# A nanobody on a bacterial SCP2 domain

The binder covers a largely helical surface of a bacterial SCP2 domain-containing protein, where hydrophobic side chains lie among glutamines and stretches of loop. The binder is a nanobody, and it reaches this surface with its CDR2 and CDR3 loops and part of its framework.

Target sequence: MTPDVIDTLITELGKSFKKGVFSAQATFYFQMGSHGATATVDGESSAFERGKTVESPDCTCQTSEEMFRKIWFEGYRPGLLDFIGGKIKTNNPLMLQQFLQAFGK

Starting nanobody: EVQLLESGGGLVQPGGSLRLSCAASGRLGSNYLMGWFRQAPGKGREFVATIRLSDGGTYYGDSVKGRFTISRDNSKNTAYLQMNSLRAEDTAVYYCAAIRELPGSPWPLVEIAYWGQGTQVTVSS

Predicted structure:
């Protein structure tokens, strides 16, 4: 079920968090089709909440639910066209890069 | 700072061809691609084609693959888009873009560094 997918994903991501990648608090909103999750991270911890819980996140990332599942569950590595072509959209690619580094991706 | 100037737009019949040019005012670094996006009336910008300046690798949107060909002339800081077998749905303002690749990530993250002002392409019988 779709709500359980977000909870399961958040549990698995928490196991991968690397301390020290972020030096200050940062907020992320990941929109996956009709669903979304908010991540708040800093140098010591990460926290995920279902939905958009921060009015102005520092970084947004938008993709389809199918693309999100491919990346996180099926080992898909995004290609150049996924970004240039808009299947994965972000307003802050440098912060998204830092997020990926913090979660081992 | 680099400026991008598009040219070559115009009116053409369905099945016809046009060639767009995008000239950069200065040399772009090896971590850049040049490409086109298009925007039809009432729609968002859609990726069309891009070429990596370092190795000439080309990438196309699904709607134009097989009909459009992107190329470059590095000595002139210019990219070209050959548009063949044009259709009414190709009608749009075509924007040149300089796209910067971001190193240091397993994901091929990019950002658009420069946009052109656009050139109109109209496909009508």

Every structure, and every gain, loss or tie described here, is a computational estimate rather than a measurement. Residues are numbered sequentially along each chain, not by an antibody scheme. Each round makes substitutions in the template, the best nanobody so far.

## CDR2 and the middle of CDR3

Round 1. Does changing R to Y at position 52 and G to L at position 104 compromise recognition of the target?

Prediction: Yes, recognition is compromised. In CDR2, R52 only grazes the target's L80, whereas tyrosine packs against it. In CDR3, G104 hardly reaches the target's Q97, while L104 hydrogen-bonds to it through the backbone. These closer contacts do not explain the loss, and the template stays.

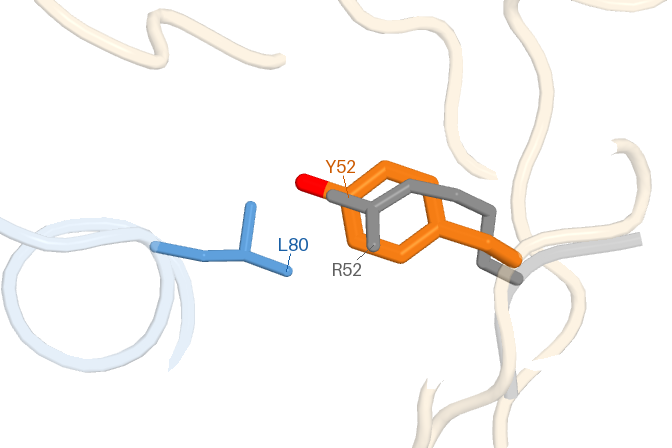
R to Y at position 52 beside the target's L80, with the old side chain gray, the new one orange and target residues blue. The close-ups each come from a single predicted structure, whose polar contacts are dashed; the discussion ignores those that don't recur across predictions.

Round 2. Weaker or stronger: the binder with L to F at position 109?

Prediction: Neither. This CDR3 leucine rests on the target's F83, P93 and Q97. Phenylalanine keeps F83 and P93, trading Q97 for T90 and L96. The site appears to accept either hydrophobic side chain, and the template keeps leucine.

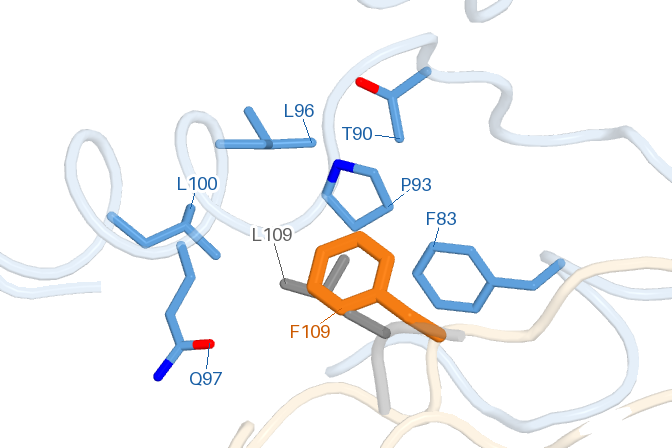
L to F at position 109 among the target's F83, T90, P93, L96 and Q97.

Round 3. Would the binder bind better or worse after R to S at position 52 and L to P at position 102?

Prediction: Far worse. In the template, R52 skims the target's L80, and L102 in CDR3 lies against the target's P93 and L94. The variant cannot be placed reliably. Proline may distort the loop, but serine could also be responsible, and both are dropped.

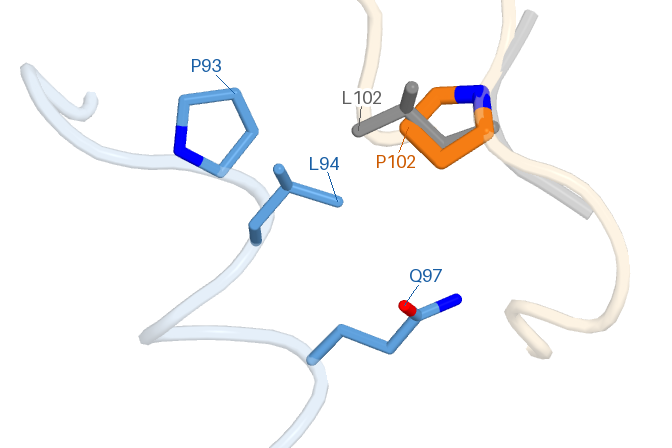
L to P at position 102, overlaid on the earlier pose, with the target's P93, L94 and Q97.

## Around the target's P78 to I84

Round 4. Does changing P to G at position 108 and A to D at position 113 weaken the interaction?

Prediction: No, the interaction tightens. The binder's P108 sits against the target's P78, G79, L80 and F83. Glycine exchanges that packing for a backbone-to-backbone hydrogen bond with P78, plausibly because it has the amide hydrogen and flexibility that proline lacks. The binder's L33 also gains contact with the target's L80. Position 113 makes no lasting contact either way, though an indirect contribution remains possible. Both substitutions enter the template.

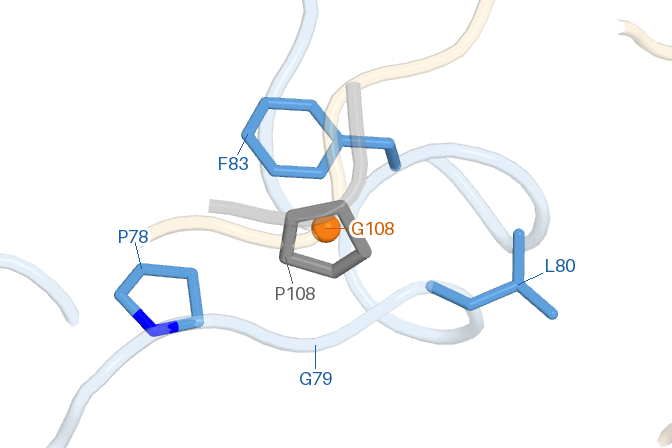
P to G at position 108 beside the target's P78, G79, L80 and F83.

Round 5. Is binding worse or better with I to M at position 99 and L to F at position 102?

Prediction: Worse. Both CDR3 positions keep their target partners, I84 for position 99 and P93 and L94 for position 102. The binder's W107 picks up the target's L96, but the backbone of its P103 loses a hydrogen bond to the target's Q97. The new shapes may shift the loop, and neither is kept.

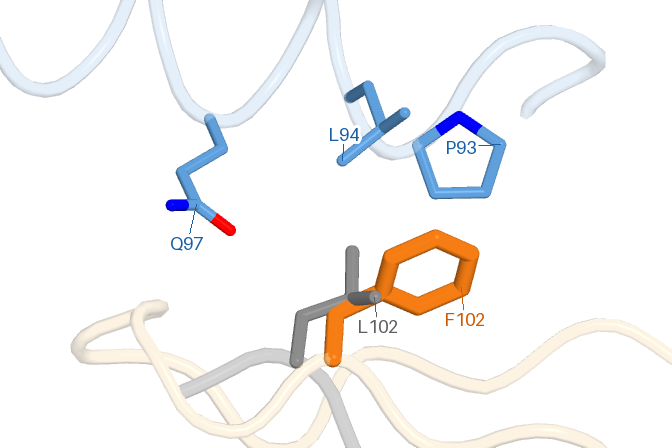
L to F at position 102 with the target's P93, L94 and Q97.

Round 6. Does V to L at position 110 compromise recognition?

Prediction: Yes, severely. In the current template, this CDR3 valine leans on the target's L80. With leucine, no dependable bound arrangement emerges. Both are hydrophobic, so the extra length or different branching is the likely problem. Valine stays.

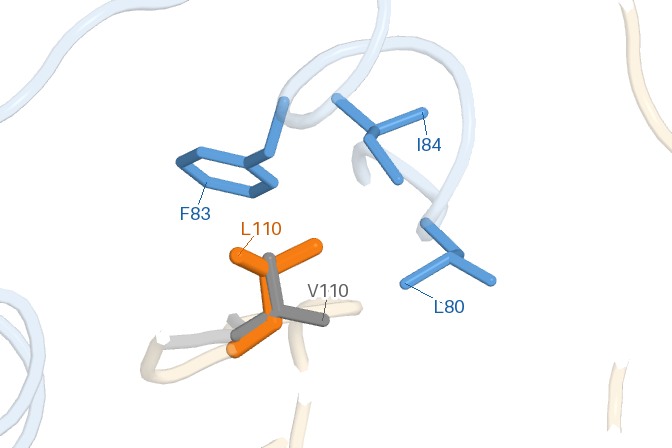
V to L at position 110 near the target's L80, F83 and I84.

Round 7. Weaker or stronger: the binder with G to Y at position 108 and E to V at position 111?

Prediction: Much weaker. Y108 preserves glycine's backbone bond to the target's P78 and adds packing on G79. Further along CDR3, V111 touches the target's P93, as glutamate does. The contacts leave the drop unexplained, and the template is unchanged.

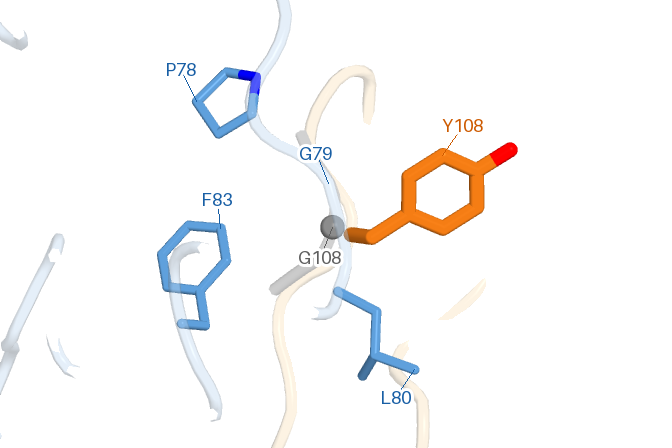
G to Y at position 108 beside the target's P78, G79, L80 and F83.

## The target's F83, P93 and L94

Round 8. Would the binder bind better or worse after G to S at position 57 and E to Y at position 111?

Prediction: Better. The binder's E111 rests on the target's P93. Tyrosine covers both P93 and L94 and hydrogen-bonds to the L94 backbone, while the binder's L109 regains contact with P93. A ring with a polar tip seems well suited to hydrophobic side chains beside an accessible backbone. Position 57 in CDR2 has no steady contact before or after, but its share is not tested separately. Both substitutions join the template.

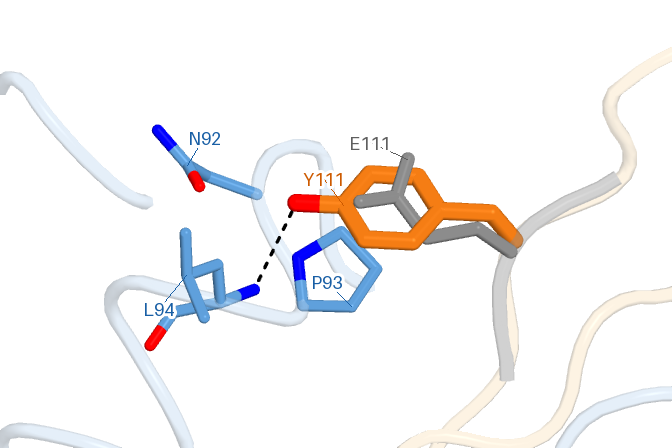
E to Y at position 111 with the target's N92, P93 and L94.

Round 9. Does changing Y to W at position 59 and L to I at position 109 weaken the interaction?

Prediction: Yes, greatly. Position 59 in CDR2 still meets the target's L80 and L81, and position 109 still meets F83, P93, L96 and Q97. However, the binder's Y111 loses its hydrogen bond to the target's L94. Either the larger ring or the altered branching may disturb the fit, and both are discarded.

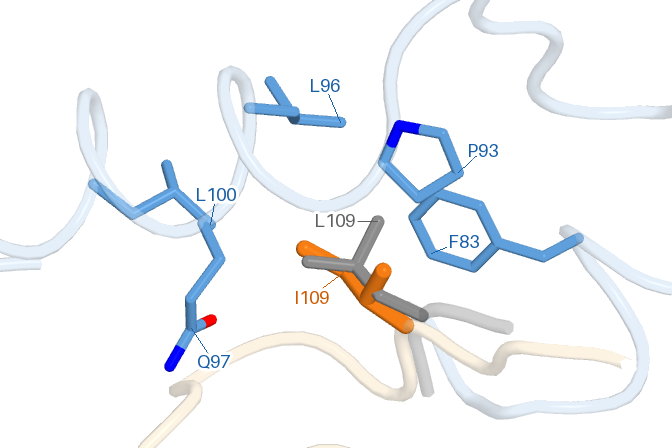
L to I at position 109 among the target's F83, P93, L96 and Q97.

Round 10. Is binding worse or better with W to M at position 107?

Prediction: Better. This CDR3 tryptophan packs against the target's I71, P78, F83 and L100, whereas methionine merely brushes P78 and F83. The binder's G108 also loses its bond to P78. In exchange, the binder's F47 reaches the target's G85, T50 reaches I84, and the S105 backbone hydrogen-bonds to Q101. A slimmer, flexible side chain may let the rest of the nanobody settle more favorably. M107 enters the template.

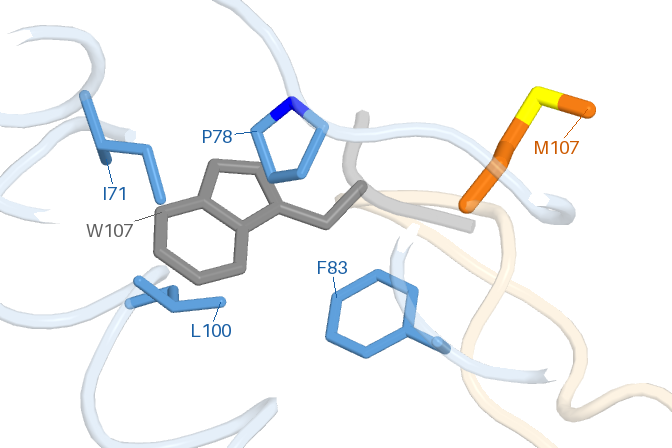
W to M at position 107 with the target's I71, P78, F83 and L100.

Round 11. Does changing G to K at position 108 and L to P at position 109 compromise recognition?

Prediction: Yes, heavily. Lysine, like glycine, makes only glancing contact, and proline loses leucine's hold on the target's L96. The binder's L33 and M107 gain packing, but the backbones of S105 and P106 lose their hydrogen bonds to the target's Q101 and Q97, respectively. A reshaped loop is a plausible cause, and the template stands.

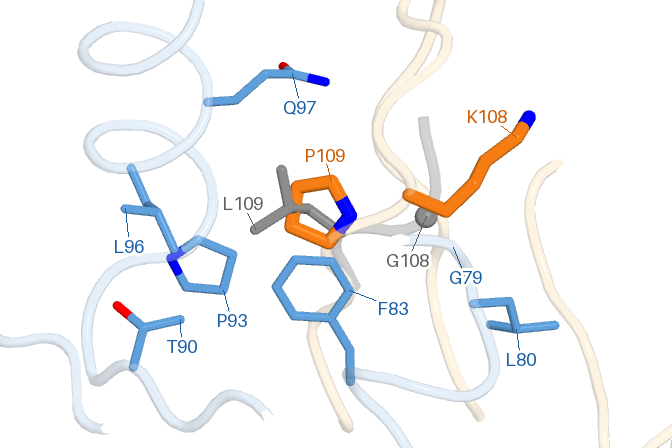
G to K at position 108 and L to P at position 109 near the target's L80, F83, P93 and L96.

Round 12. Weaker or stronger: the binder with T to V at position 50 and Y to I at position 111?

Prediction: Weaker. In CDR2, valine meets the target's I84 just as threonine does. I111 still covers the target's P93 and L94 but lacks tyrosine's hydroxyl, and the hydrogen bond to L94 disappears. That may account for the loss, although V50 could contribute. Neither is retained.

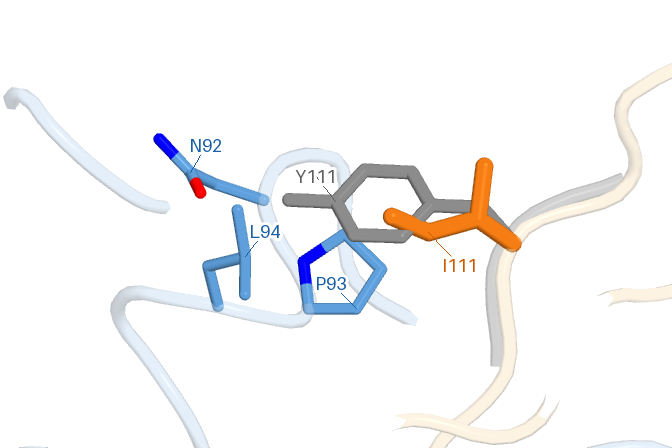
Y to I at position 111 with the target's N92, P93 and L94.

## The flanks at the target's L80, L94 and Q97

Round 13. Would the binder bind better or worse after R to D at position 52?

Prediction: Much worse. The binder's R52 has only slight contact with the target's L80, yet aspartate leaves the complex without a convincing model. So light a contact does not explain this; arginine may instead support the binder's own loops. It stays.

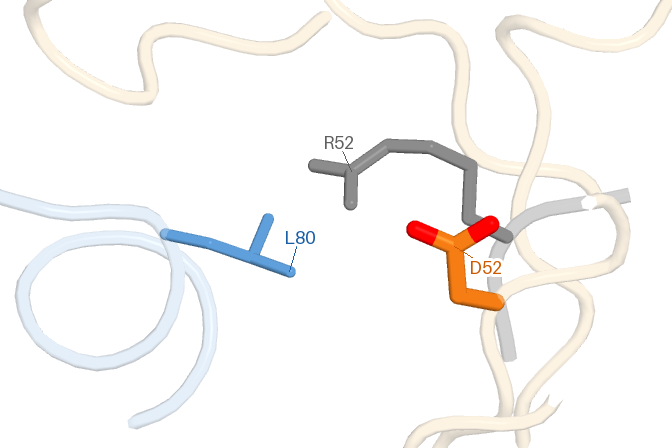
R to D at position 52 near the target's L80.

Round 14. Does Y to N at position 111 weaken the interaction?

Prediction: Yes, sharply. Asparagine scarcely reaches the target's P93 and loses both the packing and the hydrogen bond at L94. The binder's L102 also slips off the target's Q97. Polarity without tyrosine's reach and ring appears insufficient, so Y111 remains.

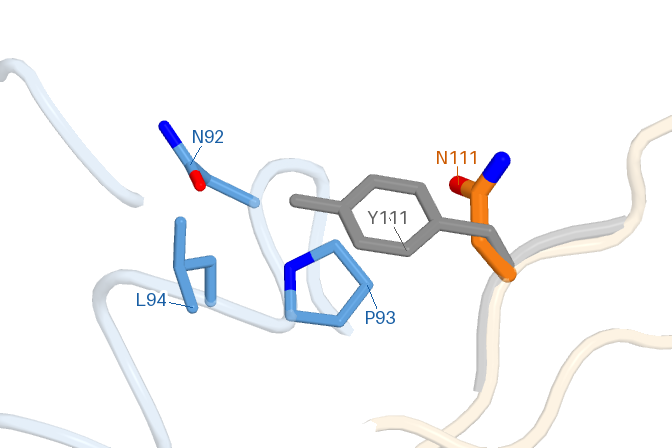
Y to N at position 111 with the target's N92, P93 and L94.

Round 15. Is binding worse or better with L to V at position 102 and S to D at position 105?

Prediction: Far worse. The template's L102 spans the target's P93, L94 and Q97, and its S105 backbone bonds to Q101. The variant has no trustworthy placement. Valine may be too short, or aspartate may unsettle the loop, and both are set aside.

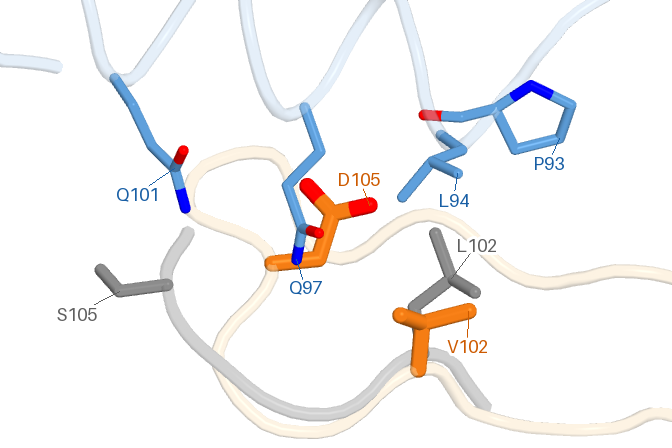
L to V at position 102 and S to D at position 105, overlaid on the earlier pose, with the target's P93, L94, Q97 and Q101.

Round 16. Does changing R to Y at position 52 and E to D at position 101 compromise recognition?

Prediction: Yes, drastically. The binder's R52 and E101, the latter in CDR3, both sit at the fringe of the target's L80. Once they are replaced, the binding arrangement becomes uncertain. Their faint contacts offer no explanation, and the template keeps both.

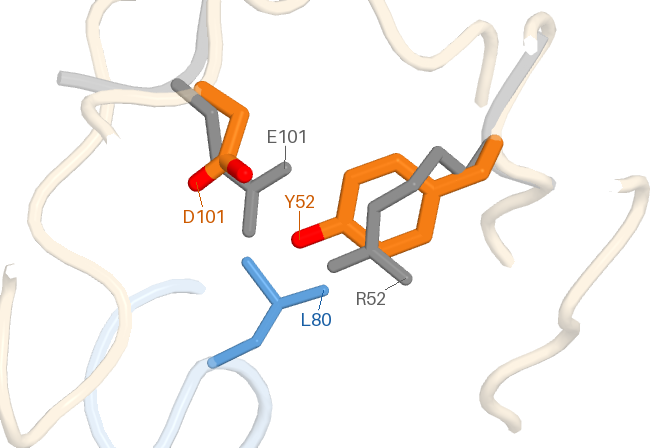
R to Y at position 52 and E to D at position 101, overlaid on the earlier pose, near the target's L80.

Round 17. Weaker or stronger: the binder with L to Q at position 102 and S to Q at position 105?

Prediction: Much weaker. The template's contacts with the target's P93, L94, Q97 and Q101 give way to a complex that cannot be modelled with confidence. A polar amide may suit P93 and L94 poorly, but the effect of Q105 cannot be separated. Neither is adopted.

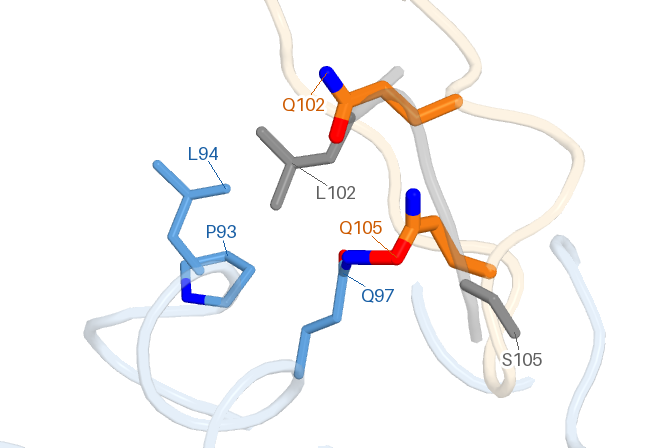
L to Q at position 102 and S to Q at position 105 with the target's P93, L94 and Q97.

## The whole interface

The best design is the template from round 10, which has a confidently modelled interface and is predicted to bind far better than the start. It carries G to S at position 57, W to M at 107, P to G at 108, E to Y at 111 and A to D at 113.

Final nanobody: EVQLLESGGGLVQPGGSLRLSCAASGRLGSNYLMGWFRQAPGKGREFVATIRLSDGSTYYGDSVKGRFTISRDNSKNTAYLQMNSLRAEDTAVYYCAAIRELPGSPMGLVYIDYWGQGTQVTVSS

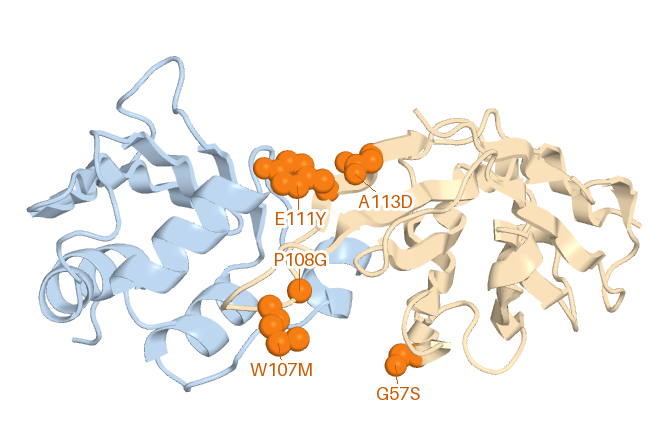
The final complex, with the target pale blue, the binder pale orange and side chains that differ from the start as orange spheres.

The predictions favor closely fitted hydrophobic contact over two areas of the target. In one, the binder's framework F37 and F47, with T50 and I99, surround the target's I84, while Y59 covers L80 and L81. In the other, the binder's L102, L109 and Y111 gather around the target's P93, with L109 extending to F83 and L96. Between positions 102 and 109, the backbones of the binder's P103, S105 and P106 hydrogen-bond to the target's Q97 and Q101.

The preferred side chains are tyrosine at position 111, for both packing and a hydrogen bond, methionine over tryptophan at 107, and valine over leucine at 110. Phenylalanine matches leucine at 109 in the starting background. Glycine at 108 and leucine at 102 also look preferable, though that evidence comes only from paired substitutions.

The predictions argue against aspartate at position 52, where every variant lacking arginine fares worse, against asparagine at 111, and against changes that cost the CDR3 backbone its bonds to the target's glutamines. They also discourage adding bulk just to gain contact, since a smaller side chain can give the better modelled fit.